The target is an archaeal core-binding (CB) domain-containing protein: MAEEERKPFVEKCEAILDEFYDYLVDEKSLSERTANSHYQVIHIFNEFLARQTDVGDYSEVTKGIANTYFKQWYRRKVWGGPNIDRISITLKKFFLFLKEKKGIHNKKVLEE

The starting binder is a nanobody, numbered sequentially along its chain: EVQLVESGGGLVQAGGSLRLSCVASGITVSSSFRAWYRQPPGNERDWVATIHKSHTFPADSVKGRFTVSRDNAKNTLYLQMNSLEPEDTATYYCWDLGDFIWGQGTLVTVSS

Structure prediction before any mutation:
């Protein structure tokens, strides 16, 4: 599980994240501050997926990864970042964006 | 190991300008995502501006007054602060999200 093996996944995630920002501002008309807050959470999420999981595509993200492991890791590792209550809101917006704009489906992360 | 060192803080009169620098030493795992935060006296840290790749995201309270930039060859992040107000008084911190590292901060005091 070398970093080079994860590099294609990381590069894909970074490109998708830039599209997500544009989507939030241009299509959903969110303020730059609100869009930046979501962008930061997803960037942190992508780092978590790349470093702490074997996930190779967003469709592979389980509810346990997104709601339990990520939040536990976030509390320990991320100082001064966005409030943890925003994580669930951001992940829901992001996975809806993935479904609507990228054709990437993950119903389980979207369910309560 | 990676270290971040902020500099450029000082005492300035309202309406003045300062340029802060954040120099990263060592080899970072991810150099594409960095941010400025600030901590006003007696308050919690608050987000100021983010740079990721070619995208910059200022907070509403500093938009049009603060500009973030980066010199990747020098591993240096800059914050150009113009039209400073007493409410901008804070310790300014550089954040490297890829390595989850904060600098020690540089104090900016804006007198009326």
């Amino acid at each position: 599980m070398a970093e080079e093996e994860r590099k294609p996944f990381v590069e894909k995630c970074e490109a998708i994240l830039d599209e997500f920002y544009d989507y939030l501002v241009d299509e959903k008309s969110l303020s730059e501050r609100t869009a930046n807050s979501h962008y930061q959470v997803i960037h942190i999420f992508n780092e978590f997926l790349a470093r702490q999981t074997d996930v190779g595509d967003y469709s592979e993200v389980t509810k346990g990864i997104a709601n339990t492991y990520f939040k536990q890791w976030y509390r320990r590792k991320v100082w001064g970042g966005p409030n943890i209550d925003r994580i669930s809101i951001t992940l829901k917006k992001f996975f809806l964006f993935l479904k609507e704009k990228k054709g990437i489906h993950n119903k389980k992360v979207l369910e309560e | 190991e990676v270290q971040l060192v902020e500099s450029g803080g000082g005492l300035v009169q309202a309406g003045g300008s300062l340029r802060l620098s954040c120099v990263a030493s060592g080899i970072t795992v991810s150099s594409s995502f960095r941010a400025w935060y600030r901590q006003p006296p007696g308050n919690e840290r608050d987000w100021v501006a983010t740079i990721h790749k070619s995208h910059t995201f200022p907070a509403d309270s500093v938009k049009g007054r603060f500009t973030v930039s980066r010199d990747n060859a020098k591993n240096t992040l800059y914050l150009q602060m113009n039209s400073l107000e007493p409410e901008d008084t804070a310790t300014y911190y550089c954040w490297d999200l890829g390595d989850f590292i904060w600098g020690q901060g540089t104090l900016v005091t804006v007198s009326s």

None of these binders was made or tested, so every structure and binding effect is a prediction.

## G98Q

Consider G98Q, in the binder's CDR3: predicted affinity is about level with the start. Neither version settles into a reliable position on the target, so there are no contacts to compare. The starting sequence remains the working design.

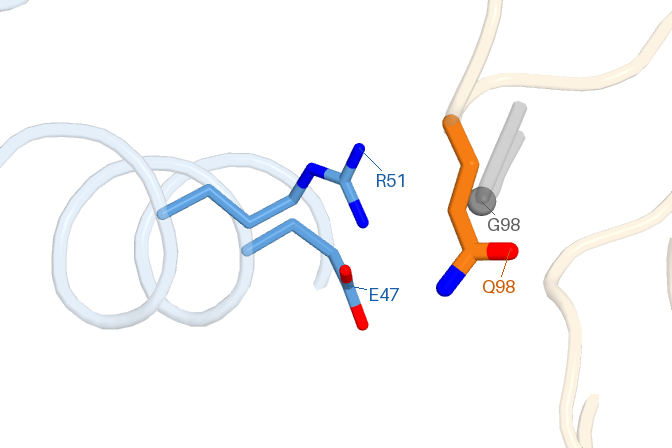
G98Q near target E47 and R51, with the old side chain in gray, the new one in orange and target residues in blue. These views use one predicted model apiece and draw its polar contacts as dashes; only those that persist from model to model count as bonds in the text.

## D99R

What D99R does to predicted binding is leave it essentially as is. Reversing this CDR3 charge still gives no well-defined complex, and the mutation is dropped.

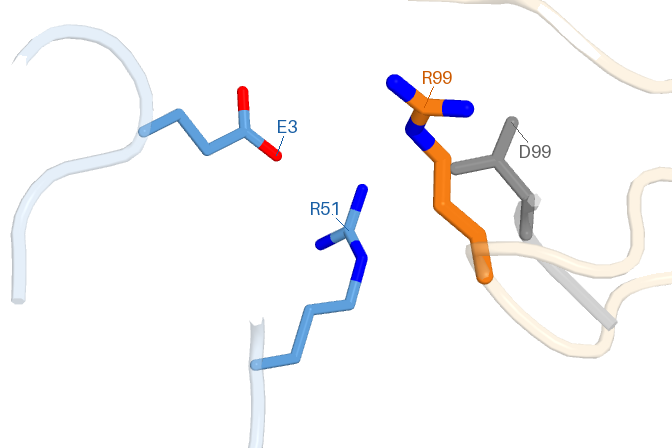
D99R with target E3 and R51.

## H52S

Swapping in H52S gives about the same expected affinity. With a smaller side chain in CDR2, the binder's placement stays uncertain, so the working design keeps its histidine.

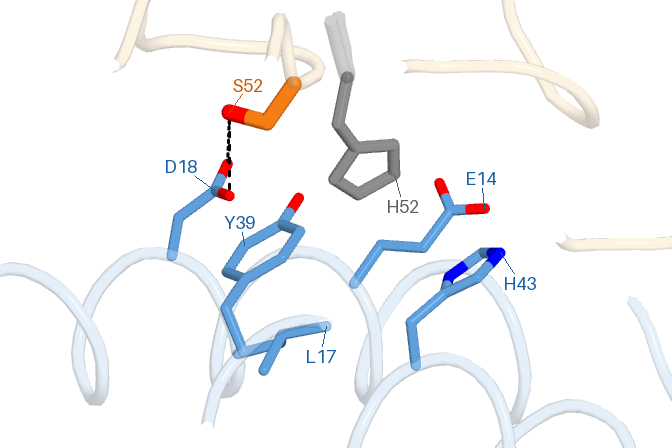
H52S with target E14, L17, D18, Y39 and H43.

## G98T

If G98T is applied, predicted binding goes up. The binder now docks in a defined way, with the backbone of T98 hydrogen bonding to target R51. Threonine is β-branched and may restrict CDR3 in a way that glycine and glutamine do not. This variant becomes the working design.

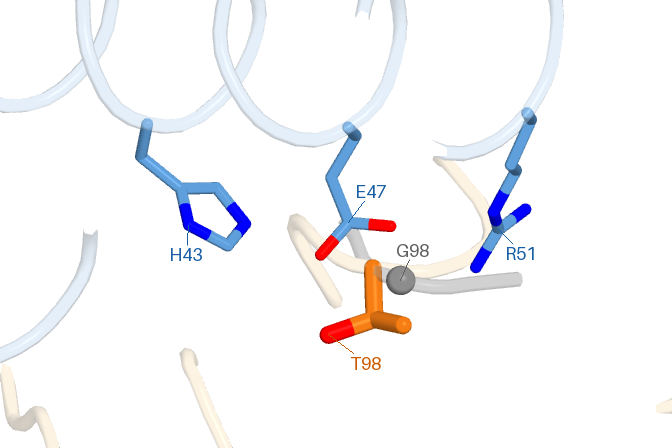
G98T with target H43, E47 and R51.

## H55R

Following H55R, the modelled complex shows improved binding. H55 in CDR2 has no consistent partner, whereas arginine forms a salt bridge with target D22. Its length and positive charge plausibly suit this acidic stretch of helix, and the mutation is kept.

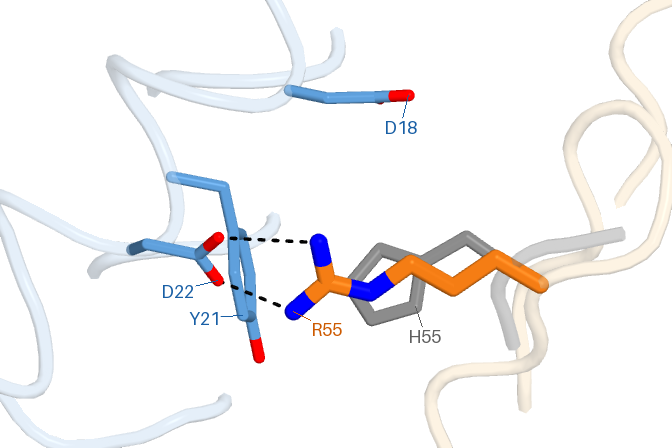
H55R with target D18, Y21 and D22.

## F57H

Consider F57H, also in CDR2: predicted affinity rises sharply over the working design. Either ring rests against target Y21 and Y39, but the neighbours shift. Binder T50 takes over from H52 in packing against Y39, and R55 now lies against target D18. The smaller, more polar ring may let the loop seat better. H57 is carried forward.

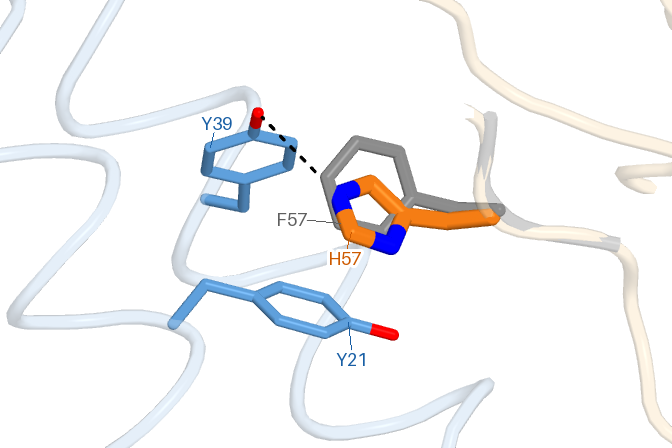
F57H with target Y21 and Y39.

## T98Q

What T98Q does to computed binding is weaken it greatly. T98 donates or accepts a backbone hydrogen bond with target R51, while the glutamine variant cannot be placed reliably at all. Glutamine has the same backbone groups, so threonine's side chain probably matters, perhaps by shaping the loop. T98 stays.

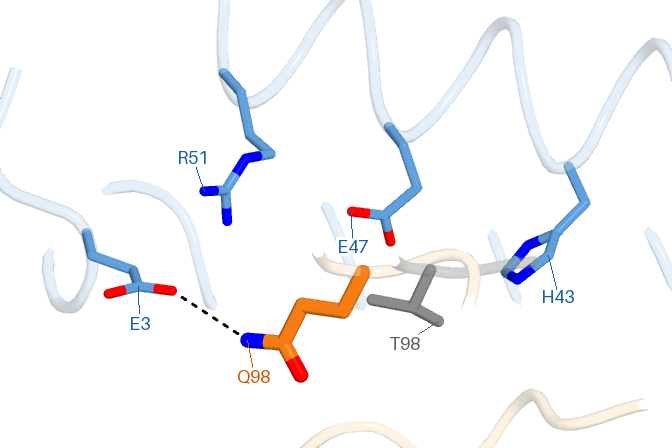
T98Q with target E3, H43, E47 and R51.

## F100L

Swapping in F100L makes for a stronger predicted binder. This CDR3 residue keeps its contacts with target I44, W73 and V78 and adds K77, suggesting that leucine fits the largely hydrophobic patch better than a flat ring.

Elsewhere, binder R45 gains packing against target W79, and binder K53 against target E14. Binder D60 also loses a close like-charge approach to target E32. The backbone hydrogen bonds from L97 to target H43 and from T98 to target R51 disappear, so neither seems essential. L100 joins the working design.

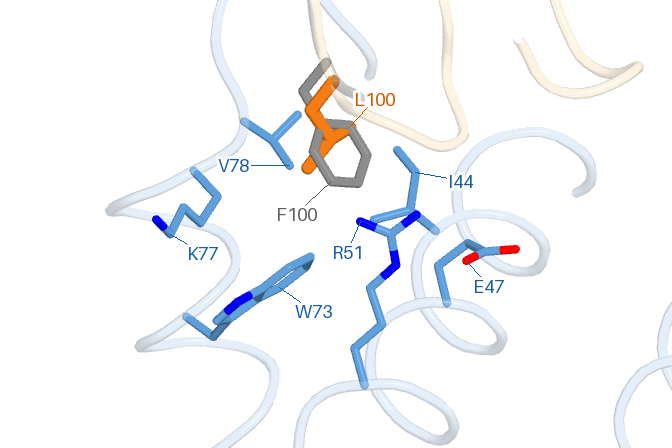
F100L with target I44, E47, R51, W73, K77 and V78.

## F33Y

If F33Y is applied in CDR1, expected binding drops steeply. F33 nestles among target L17, Y39, Q40 and H43, and tyrosine retains only Y39 and H43. Binder K53 stops packing against target E14, although L97 regains its backbone bond to target H43. The added hydroxyl may be hard to accommodate, and the mutation is dropped.

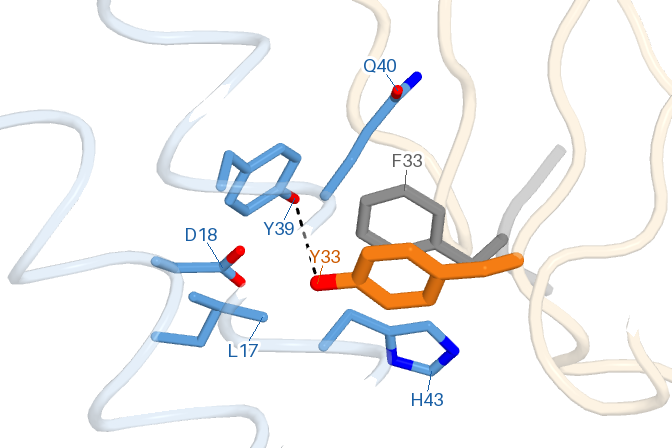
F33Y with target L17, D18, Y39, Q40 and H43.

## L97A

Following L97A, the complex shows badly impaired binding in the prediction. L97 in CDR3 leans on target Q40, while alanine only grazes H43 and I44. Binder W95 picks up Q40, but the framework loses R45's packing on target W79, W47's hydrogen bond to N36 and K63's salt bridge with E32. Leucine's bulk seems to help position the wider interface, so it stays.

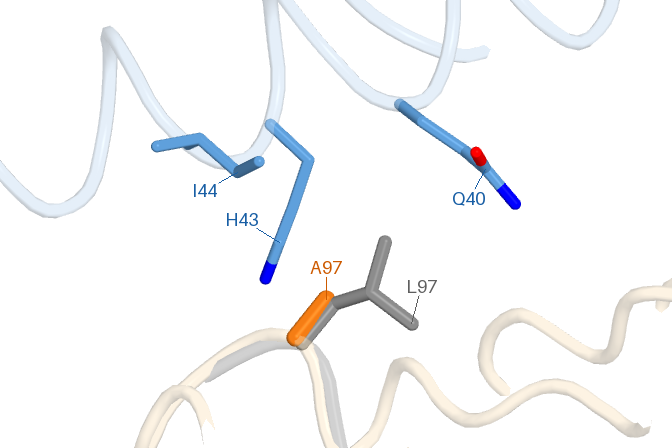
L97A with target Q40, H43 and I44.

## F33N

Consider F33N: modelled affinity falls far below that of the working design. Asparagine hydrogen bonds to target Y39 and H43, but of phenylalanine's packing partners it keeps only H43. Binder H57 also loses its packing on Y39, and D60 approaches the like-charged target E32. The new hydrogen bonds apparently cannot replace a nonpolar side chain, and F33 is retained.

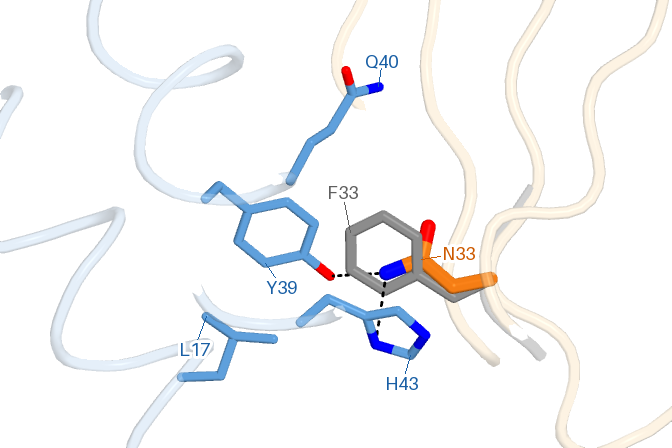
F33N with target L17, Y39, Q40 and H43.

## T50I

What T50I does to predicted binding is weaken it. T50 in CDR2 hydrogen bonds to target N36 and Q40 and rests against Y39. Isoleucine touches the same residues but has no hydroxyl to bond with. Binder W47 also loses its hydrogen bond to N36 and its packing on target E32. Covering the target's amides without satisfying them is a likely cost, so T50 stays.

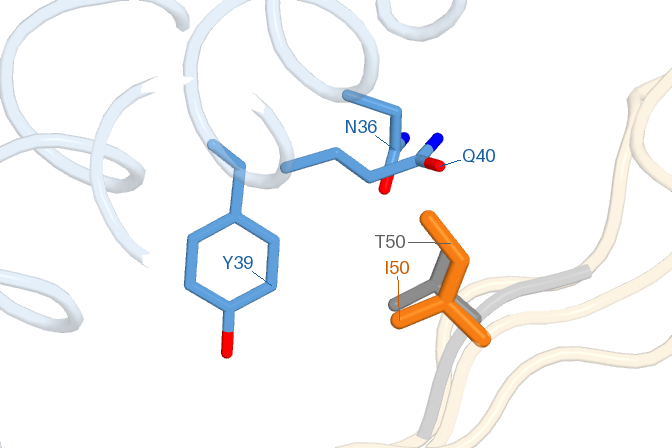
T50I with target N36, Y39 and Q40.

## F33L

Swapping in F33L leaves a binder predicted to be about equally good. Leucine holds on to target Y39 and H43 but gives up L17 and Q40, and binder K53 no longer packs against target E14. F33Y has the same losses, so they alone cannot explain its large drop, and polarity looks the likelier cause. The working design keeps F33.

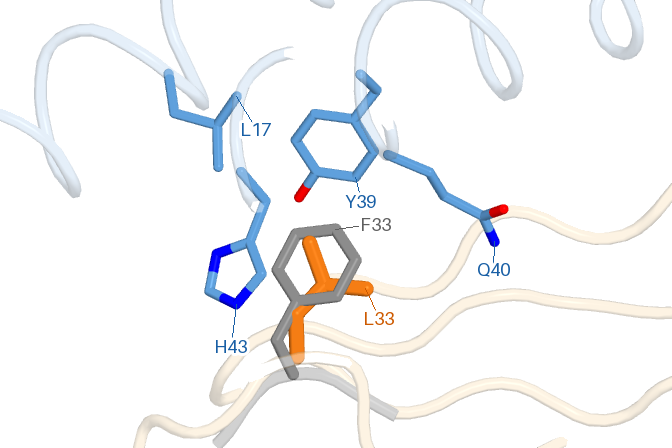
F33L with target L17, Y39, Q40 and H43.

## K53Y

If K53Y is applied in CDR2, computed binding stays roughly flat. Both side chains lie against target E14, with tyrosine trading lysine's salt bridge for a hydrogen bond. The glutamate appears to accept either partner, and K53 remains.

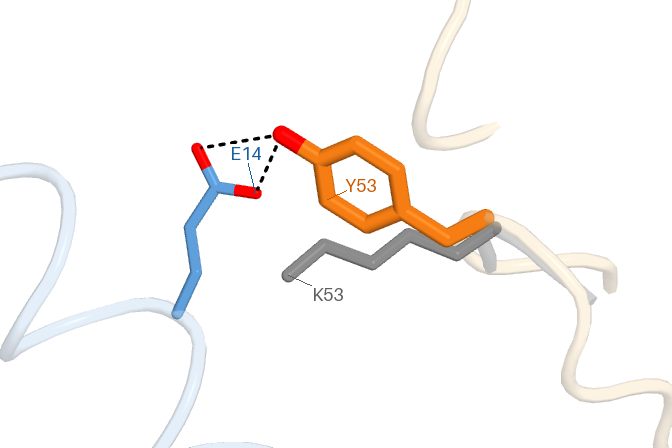
K53Y with target E14.

## L100E

Following L100E, predicted binding is severely impaired. Leucine sits against target I44, W73, K77 and V78, whereas the glutamate variant has no dependable binding mode. Burying a carboxylate in this greasy patch is probably too costly, even with K77 nearby. L100 is retained.

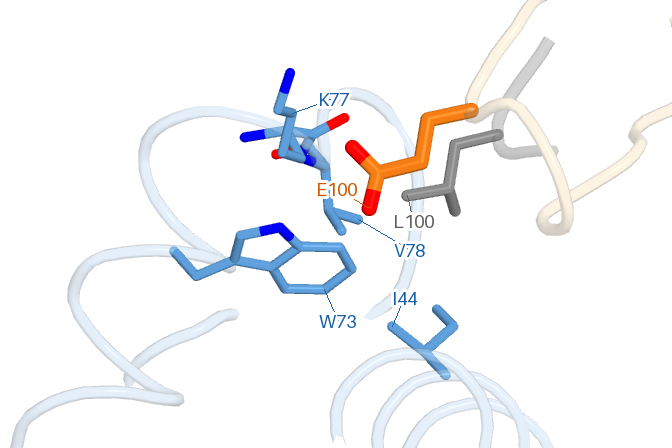
L100E overlaid on the working design's pose, with target I44, W73, K77 and V78.

## H57E

Consider H57E: expected affinity is much lower than the working design's. The ring that meets target Y21 and Y39 is gone, and the binder no longer docks convincingly. Phenylalanine and histidine both support a defined complex, which suggests these tyrosines prefer a ring to a negative charge. H57 stays.

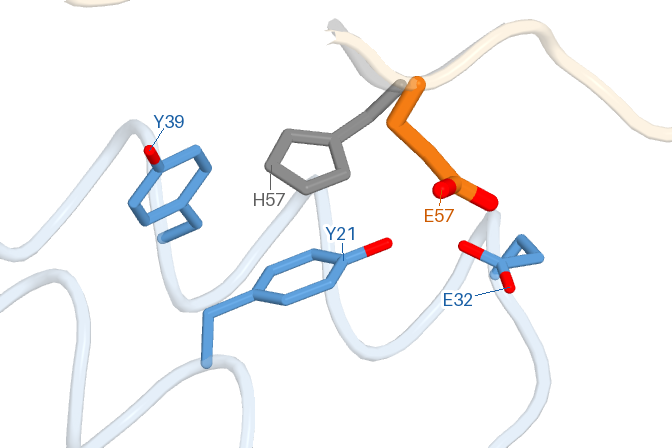
H57E overlaid on the working design's pose, with target Y21, E32 and Y39.

## F33I

What F33I does to modelled binding is weaken it. Like leucine, isoleucine keeps target Y39 and H43 and loses L17 and Q40. At target E14, binder S31 gains a hydrogen bond while K53 loses its packing. These contacts don't explain why leucine fares better, though isoleucine's β-branch may fit poorly. The mutation is dropped.

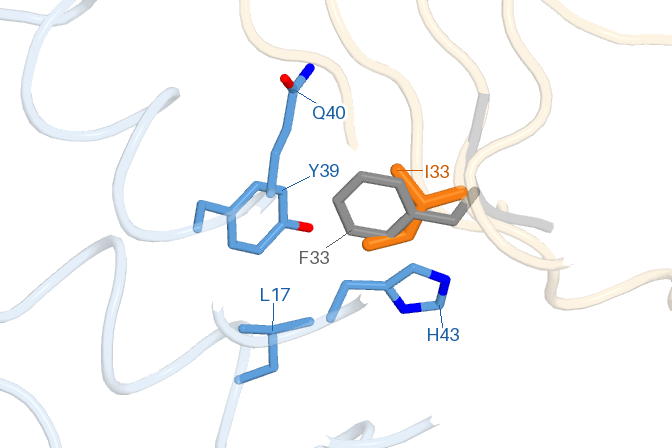
F33I with target L17, Y39, Q40 and H43.

## A35T

Swapping in A35T leaves a far weaker predicted binder. A35 in CDR1 just brushes target Q40, and threonine makes only light contact with N36 and Q40. The losses are elsewhere: binder F33 leaves target L17, T50 loses its hydrogen bond to Q40, and K53 stops packing against E14. The extra bulk probably displaces its neighbours, so A35 stays.

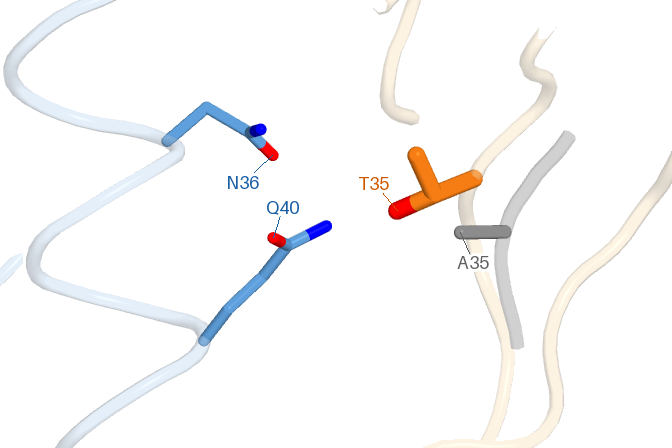
A35T with target N36 and Q40.

## The resulting design

The best design carries G98T, H55R, F57H and F100L, and is predicted to bind far better than the start: EVQLVESGGGLVQAGGSLRLSCVASGITVSSSFRAWYRQPPGNERDWVATIHKSRTHPADSVKGRFTVSRDNAKNTLYLQMNSLEPEDTATYYCWDLTDLIWGQGTLVTVSS

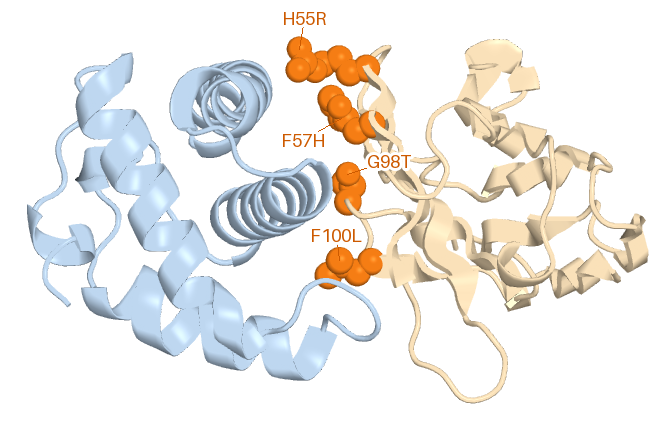
The whole final complex, with the target in pale blue, the binder in pale orange and the mutated side chains as orange spheres.

## What the predictions favor

Around target N36, Y39, Q40 and H43, the predictions favor phenylalanine or leucine at binder position 33, a small alanine at 35 and a hydrogen-bonding threonine at 50. Histidine at 57 suits target Y21 and Y39, and arginine at 55 pairs with the acidic D18 and D22. Position 53 can meet target E14 with either lysine or tyrosine.

In CDR3, they favor leucine at 97 against target Q40 and at 100 on the I44, W73 and V78 patch. Threonine is preferred at 98, where it ends up hydrogen bonding to target H43 and resting against E47.

Other binder residues contribute in the model but are never varied. Y37, W47, W95 and W102 supply aromatic packing, while D46, K63 and D99 form salt bridges with target R33, E32 and R51, respectively.

The predictions disfavor glutamate at binder positions 57 and 100, polar or β-branched side chains at 33, and glycine or glutamine at 98. They also argue against adding bulk at 35, trimming the side chain at 97 or removing the hydroxyl at 50.